Student: Which surface of the target does this antibody Fv cover? The target is a YlxR domain-containing protein from Fundidesulfovibrio.

Target: MNPRNEPYAGPVRTCMVCRRRFPKHELTRHIWNGDLTPDVAQILPGRGYYRCAGEACTAKFPKRAAAARKGKGEGKRDEA

Starting design: VH: QVQLVQSGAEVKKPGASVKVSCKASGYTIIGHLVHWVRQAPGQGLEYMGWIYAYNGNTNYAQKFQGRVTMTRDTSISTVYMEVRRLRSDDTAVYYCATIENSRSVWGQGTLVTVSS VL: DIVMTQSPSSLSASVGDRVTITCRASQNINSHLHWYQHEPGKAPKLLIYAASRLAGGVTSRFSGSGSGTDFTLTISTLQPEDFATYYCLQLKSLPLTFGGGTKVDIK

Backbone model:
């Protein structure tokens, strides 16, 4: 986070790997559309799965998203 | 240190193919969306497409569909971009990049020269 | 494809000048726009993400504004190291698309 940016008051989401909360625009959203699919603009329908940009989180995320899919329903759209 | 290291410059004849590699150093490539961008001499940046290293899925800009193939080898943290049936207007510097919201990591670029 | 129309295509300016560069998107992209600085022989450098947020390590002489379809990059006080080509990139829809670029030259 650049300290010269304005304080953030918009939507916040949780990285599913590290469990820390971030401004939504700092996270990479993914959805399941037959396969795990990055949602660059955060506009695709479906349940969103979010990760932060941390390298450990990036590496671990695909397996965590696959595990979370098995335990949760699909088709619920979260705010894009 | 985290970086993307690309293969060296290439000189090709029209009709040939070129395959550029892009290796993540200091981290594994899995989990990253890797974009490819080129710049022809005197021209702007031109987006080519992306590969998702986790599963190998790709998305190509329409201009490049049918001529470009992106692949990966996650065991060596490397993605590849191949352009077939090269033409002189494919002469460009080719970049790979991970483009996160707040962060971009770019390879050093690979000059591909296509000359008859 | 979303077309990014960047203006001007080139400009000449002196050290110390305020420089303003614009991008217009062919459809609403919300704030899914980045600004890059590009010097020949180097990789592009991210300056601004999400239309208005300064990337890490980037001097506050750069600022971005706008949302929807009209976006502006401003260099408040041009320095010798700022003579480069600047690109906007929309990230709202695939394929990602760059503006045509703005070359900033010494007057």

Tutor: The heavy chain, HC, covers the strand residues T28, L36, P38 and R51 and the helical stretch from E55 to P62. The light chain, LC, meets the N-terminal loop and V40 to I43. Both reach H25 and E26. Binder residues carry HC or LC, unprefixed ones are the target's, and numbering is sequential along each chain. All structures and outcomes here are computed, and none has been confirmed by experiment.

Student: What do HC Y27→W and LC H32→R do? The tyrosine rests on E55, and the histidine hydrogen-bonds to the A41 backbone.

Tutor: The prediction is level, so the starting design remains the incumbent, our best so far. HC W27 still meets E55, while LC R32 moves to Q42 and the V40 backbone, apparently an even trade.

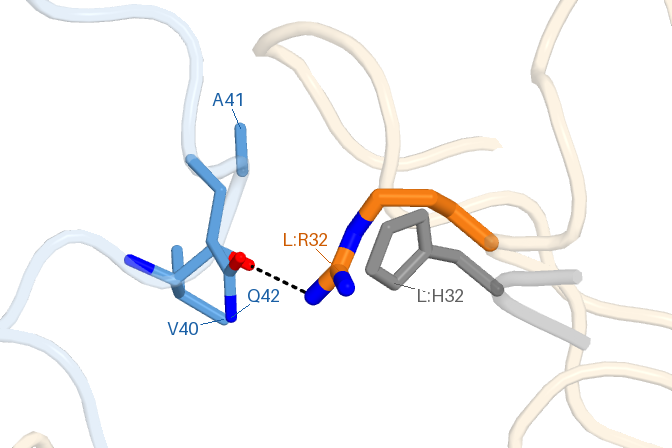
LC H32→R near V40, A41 and Q42, with the old side chain gray, the new one orange and target residues blue. Each close-up shows one of several predicted models, with close polar atoms joined by dashes; the text counts only contacts that most of the models share.

Student: And HC T28→M with HC G31→Y? The threonine grazes A59, and the glycine's backbone bonds to R51.

Tutor: A predicted loss. HC M28 finds no lasting partner, and HC Y31 lies against T58, A59 and P62. The binder shifts and neighbouring aromatics lose contacts, perhaps displaced by the added bulk.

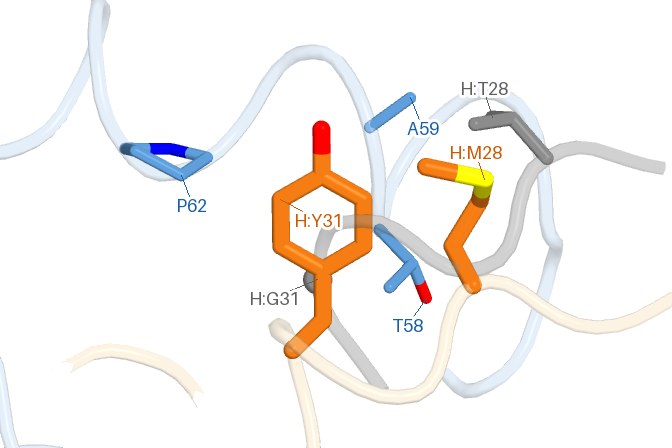
HC G31→Y and HC T28→M beside T58, A59 and P62.

Student: HC I30 touches A59, and HC Y54 lies across L36 and P62. What about HC I30→S with HC Y54→I?

Tutor: The predicted loss is large, and the binder cannot be placed reliably. Removing a ring that spans strand and helix may be responsible, though neither change is isolated.

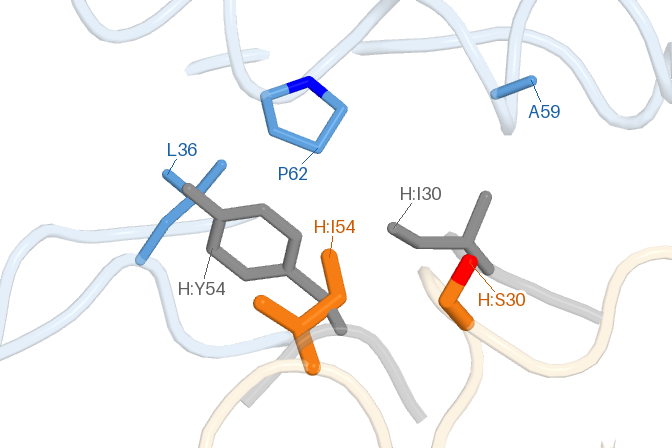
HC Y54→I and HC I30→S with L36, A59 and P62.

Student: Suppose HC I30→T accompanies HC N101→K. The isoleucine meets A59, and the asparagine bonds to the H25 and L27 backbones.

Tutor: Essentially a tie. HC T30 lets go of A59, and in a shifted pose HC K101 reaches E26 and the V40 backbone, which may compensate.

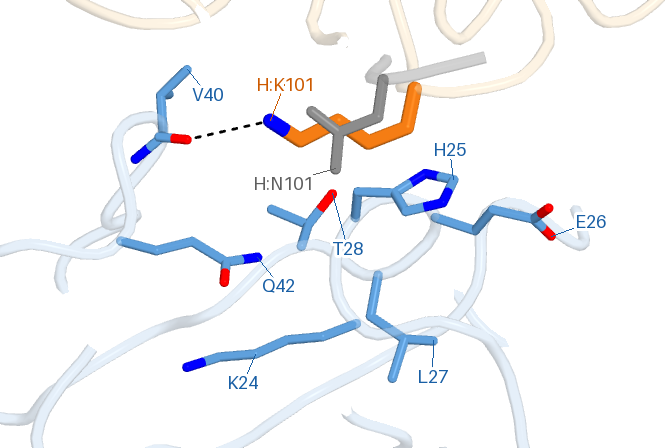
HC N101→K among H25, E26, L27 and V40.

Student: How about HC I30→L, again at A59, with HC Y52→K, where the ring covers L36 and P38?

Tutor: That brings a large predicted loss, with no dependable pose. A flexible, charged lysine probably replaces a ring poorly on this nonpolar patch.

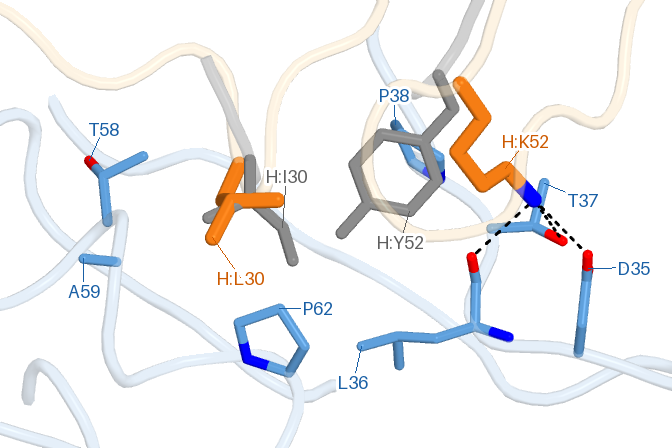
HC Y52→K and HC I30→L near L36, P38 and A59.

Student: What if HC G31→D, at the backbone contact with R51, joins HC Y54→I, over L36 and P62?

Tutor: A large predicted loss, without a trustworthy structure to explain it. Both mutants containing HC I54 fare badly, which casts suspicion on that change.

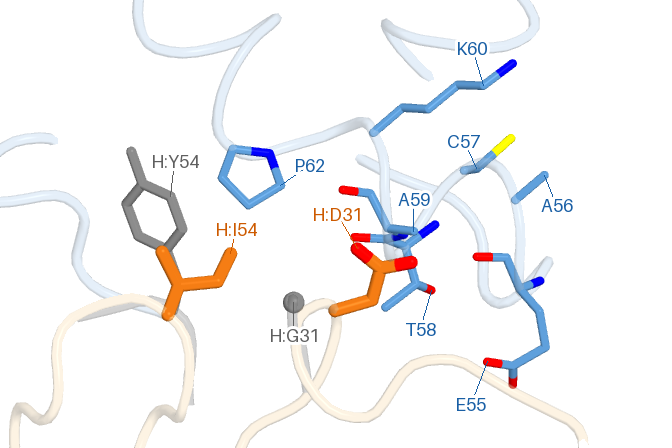
HC G31→D and HC Y54→I, laid onto the earlier design's pose, near T58, A59 and P62.

Student: And HC Y52→V with LC S52→D? The tyrosine sits on L36 and P38, while the serine only brushes N5.

Tutor: Here too the predicted loss is large and the placement uncertain. Valine is nonpolar but may be too short to cover the strand.

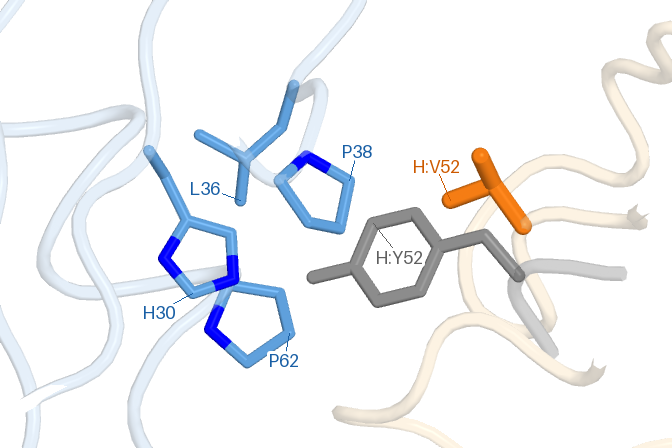
HC Y52→V facing H30, L36 and P38.

Student: What follows from HC G31→S and HC Y52→N, at the R51 bond and the L36 and P38 patch respectively?

Tutor: A large predicted loss, leaving no settled pose. Small, polar asparagine plausibly cannot do the ring's packing, although the serine could contribute.

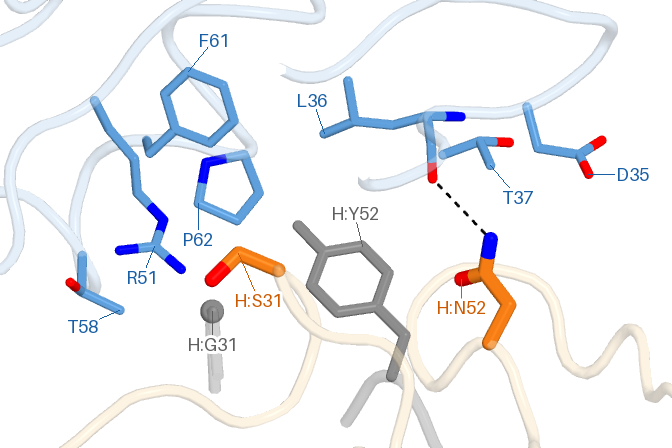
HC G31→S and HC Y52→N with L36, R51 and T58.

Student: Take HC Y52→F on that same patch, with HC R103→I, where arginine forms a salt bridge to E55.

Tutor: The prediction hardly moves, and the incumbent stays. HC F52 keeps L36 and P38 and adds H30, while HC I103 meets A53. This suggests that the ring at HC 52 matters more than its hydroxyl.

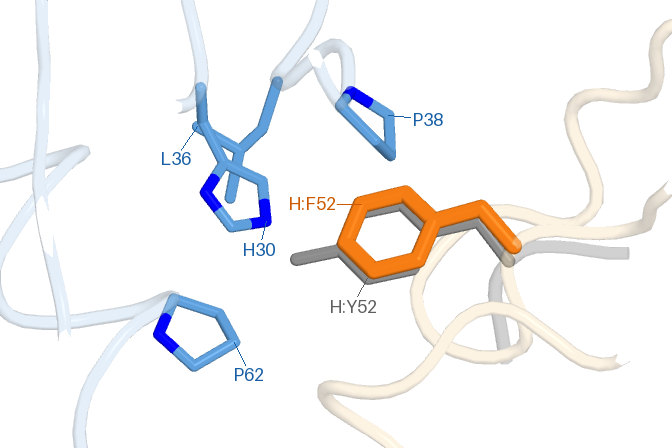
HC Y52→F beside H30, L36 and P38.

Student: What about HC R103→K, at that E55 bridge, with LC K92→R, where lysine leans on I43?

Tutor: A predicted gain, making this mutant the incumbent. LC R92 keeps I43, HC K103 exchanges the bridge for contact with A53, and HC E100 also reaches A53. Both changes preserve charge, so fit may be the reason, but the contacts don't clearly explain it.

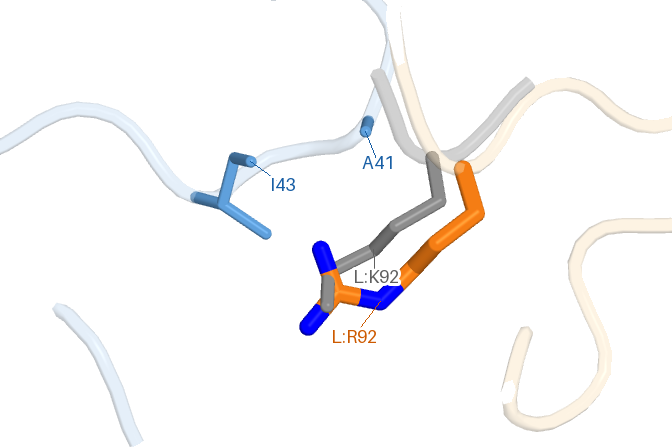
LC K92→R near A41 and I43.

Student: LC R53 touches N5 and H25 and bonds to the E6 backbone. What does LC R53→L do?

Tutor: It comes out even and is not kept. Leucine retains only H25, and neighbouring LC L54 loses N2 and its bond to N5. Those N-terminal contacts seem to contribute little.

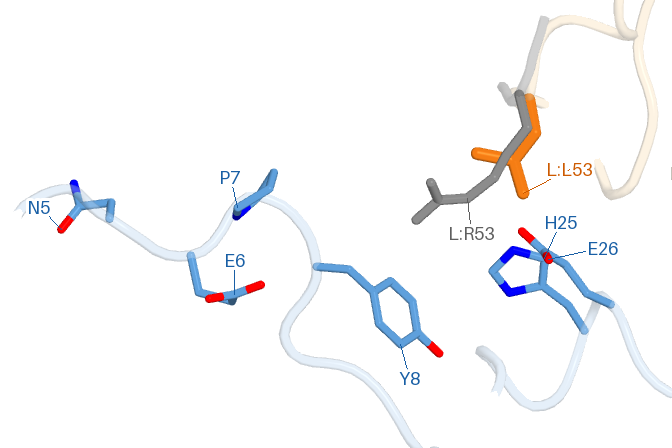
LC R53→L with N5, E6 and H25.

Student: And HC H32→Y with LC L94→E? The histidine rests on T58, and the leucine has no stable partner.

Tutor: The pair gives a predicted gain and joins the incumbent. HC Y32 stays on T58, and LC E94 skims V40. E55 picks up a salt bridge from HC K103 and a bond from the HC V2 backbone, so better seating against the helix is a possible reason.

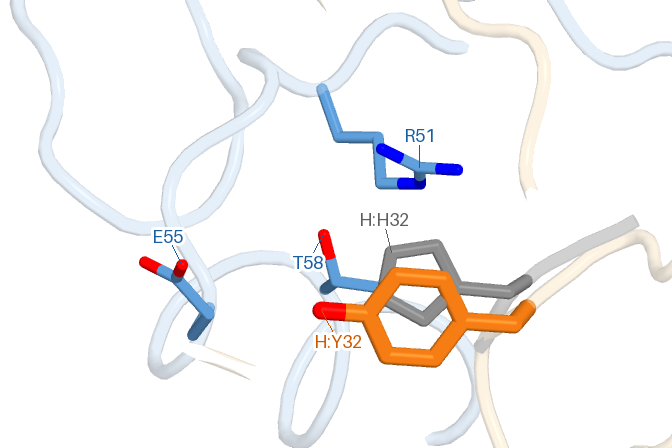
HC H32→Y near R51, E55 and T58.

Student: What of HC Y54→W alone, where tyrosine spans L36 and P62?

Tutor: A large predicted loss. Tryptophan touches P62 and K63 but leaves L36, and HC Y52 and HC N55 lose their hold on L36 too. Being aromatic is apparently insufficient, as the larger ring seems to disturb this loop's fit along the strand.

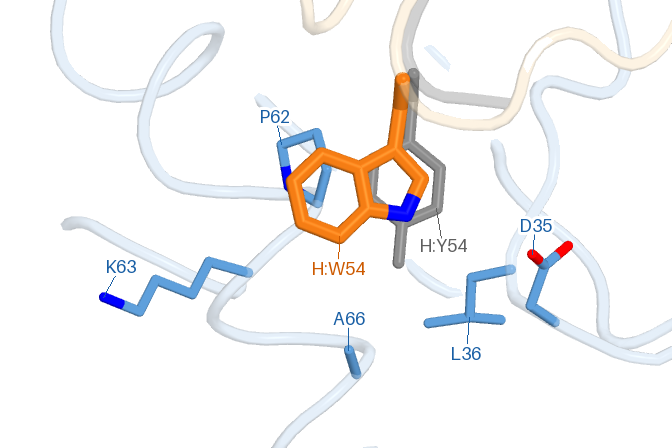
HC Y54→W among L36, P62 and K63.

Student: In the incumbent, HC S102 just grazes E26. How does HC S102→N fare?

Tutor: About the same, so serine stays. Asparagine makes fuller contact with E26, but LC H32 loses its bond to A41, possibly cancelling any benefit.

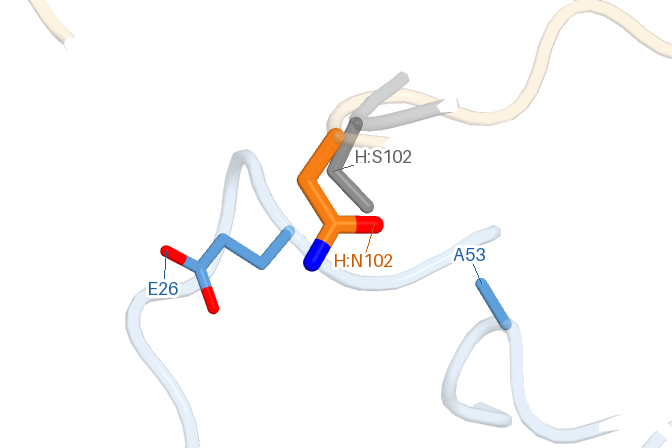
HC S102→N beside E26 and A53.

Student: Consider HC Y54→D with HC N101→F. The tyrosine covers L36 and P62, and the asparagine meets H25, E26 and the L27 backbone.

Tutor: The result is a large predicted loss with no credible pose. Placing a charge against leucine and proline is probably costly, though phenylalanine's share is unknown.

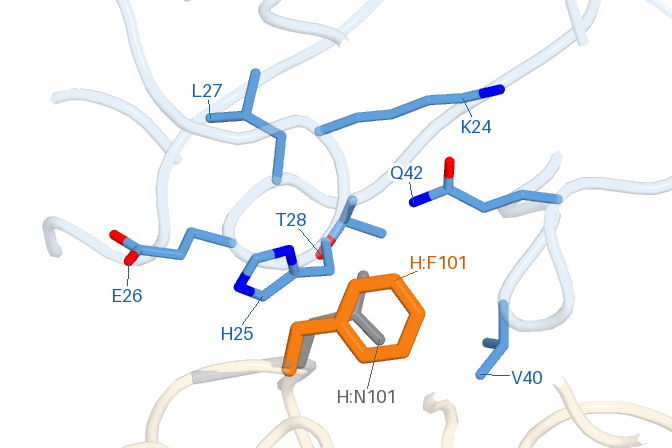
HC N101→F near H25, E26 and L27.

Student: And HC N101→P, from those same contacts, with HC N57→K, where asparagine scarcely reaches D35?

Tutor: A predicted gain, and both enter the incumbent. HC P101 nestles against E26 and L27, HC K57 meets T37, and HC W50 reaches P38, although LC H32 leaves A41. Proline may stiffen its loop, and lysine may suit the acidic D35 nearby, but their effects cannot be separated.

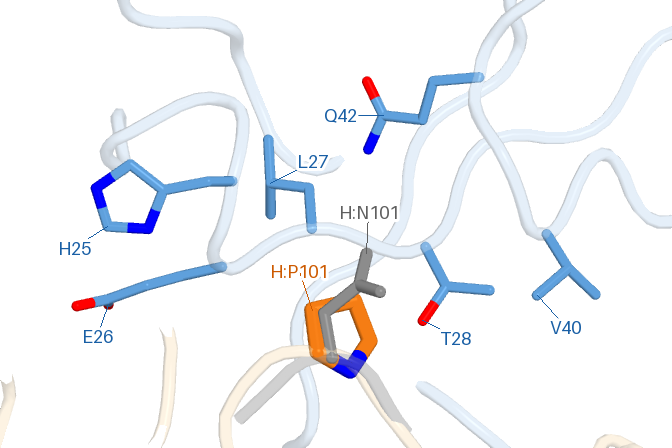
HC N101→P with E26, L27 and T28.

Student: HC G31 now lightly touches R51, T58 and P62, and LC A50 sits on H25. What do HC G31→D and LC A50→L give?

Tutor: A large predicted loss. LC L50 keeps H25, and HC D31 forms a salt bridge to R51 and a hydrogen bond to H30. Yet the binder shifts, and HC W50, HC Y52 and HC K57 each lose a strand contact. Attractive local bonds may come at the expense of the wider fit.

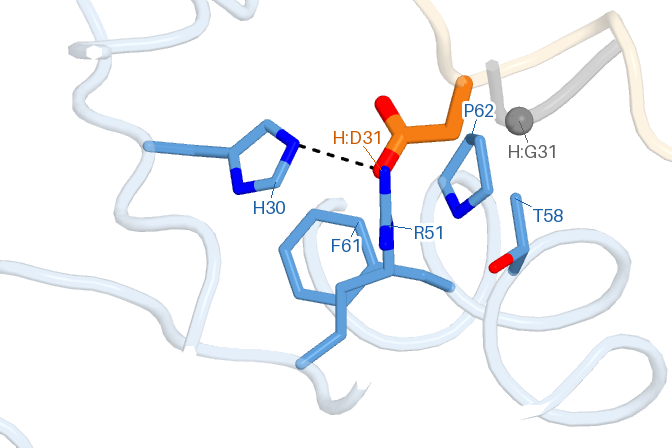
HC G31→D among H30, R51, T58, F61 and P62.

Student: HC L33 lies against P38. What happens with HC L33→D?

Tutor: This single change yields a predicted gain and is kept. Aspartate still touches P38, while HC I30 gains A59, HC H35 gains V40 and HC K57 bonds to N33. Some contacts with E55 and A53 go. A smaller, acidic side chain may settle better near R51, though it shows no salt bridge.

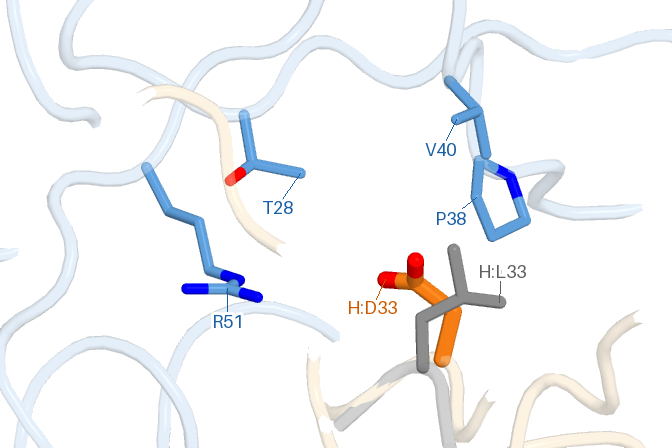
HC L33→D near T28, P38, V40 and R51.

Student: Which design is best overall?

Tutor: That mutant, with a confidently modelled interface and a large predicted gain over the start. It carries HC H32→Y, HC L33→D, HC N57→K, HC N101→P, HC R103→K, LC K92→R and LC L94→E.

Final design: VH: QVQLVQSGAEVKKPGASVKVSCKASGYTIIGYDVHWVRQAPGQGLEYMGWIYAYNGKTNYAQKFQGRVTMTRDTSISTVYMEVRRLRSDDTAVYYCATIEPSKSVWGQGTLVTVSS VL: DIVMTQSPSSLSASVGDRVTITCRASQNINSHLHWYQHEPGKAPKLLIYAASRLAGGVTSRFSGSGSGTDFTLTISTLQPEDFATYYCLQLRSEPLTFGGGTKVDIK

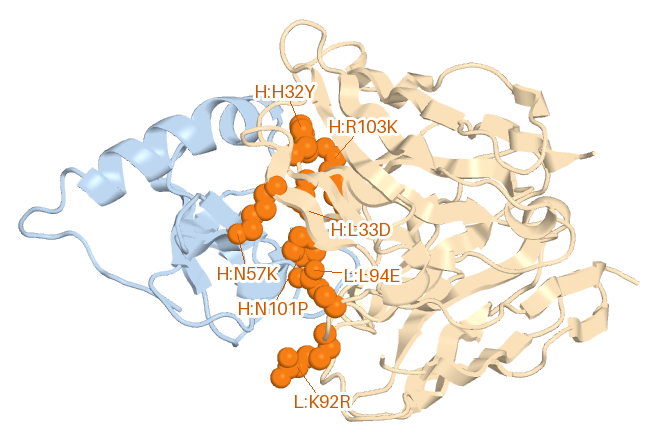
The final complex, with the target pale blue, the binder pale orange and side chains that differ from the start as orange spheres.

Student: So what does this target want from a binder?

Tutor: The predictions favor rings of the proper size over L36, P38 and P62: tyrosine or phenylalanine at HC 52, and tyrosine at HC 54. Around them, the best design places HC Y32 on T58, HC P101 against E26 to T28 and LC R92 on I43, with salt bridges from HC K57 to D35 and HC E100 to R51. Aspartate is favored over leucine at HC 33, the only gain traced to a single change.

HC 27, HC 102 and LC 53 appear more forgiving. The predictions argue against tryptophan at HC 54 and against removing either central ring. They also favor keeping HC G31, since every mutant replacing it loses, though always alongside another change. Above all, they favor preserving the fit along the L36 to P38 strand over adding contacts that disturb it.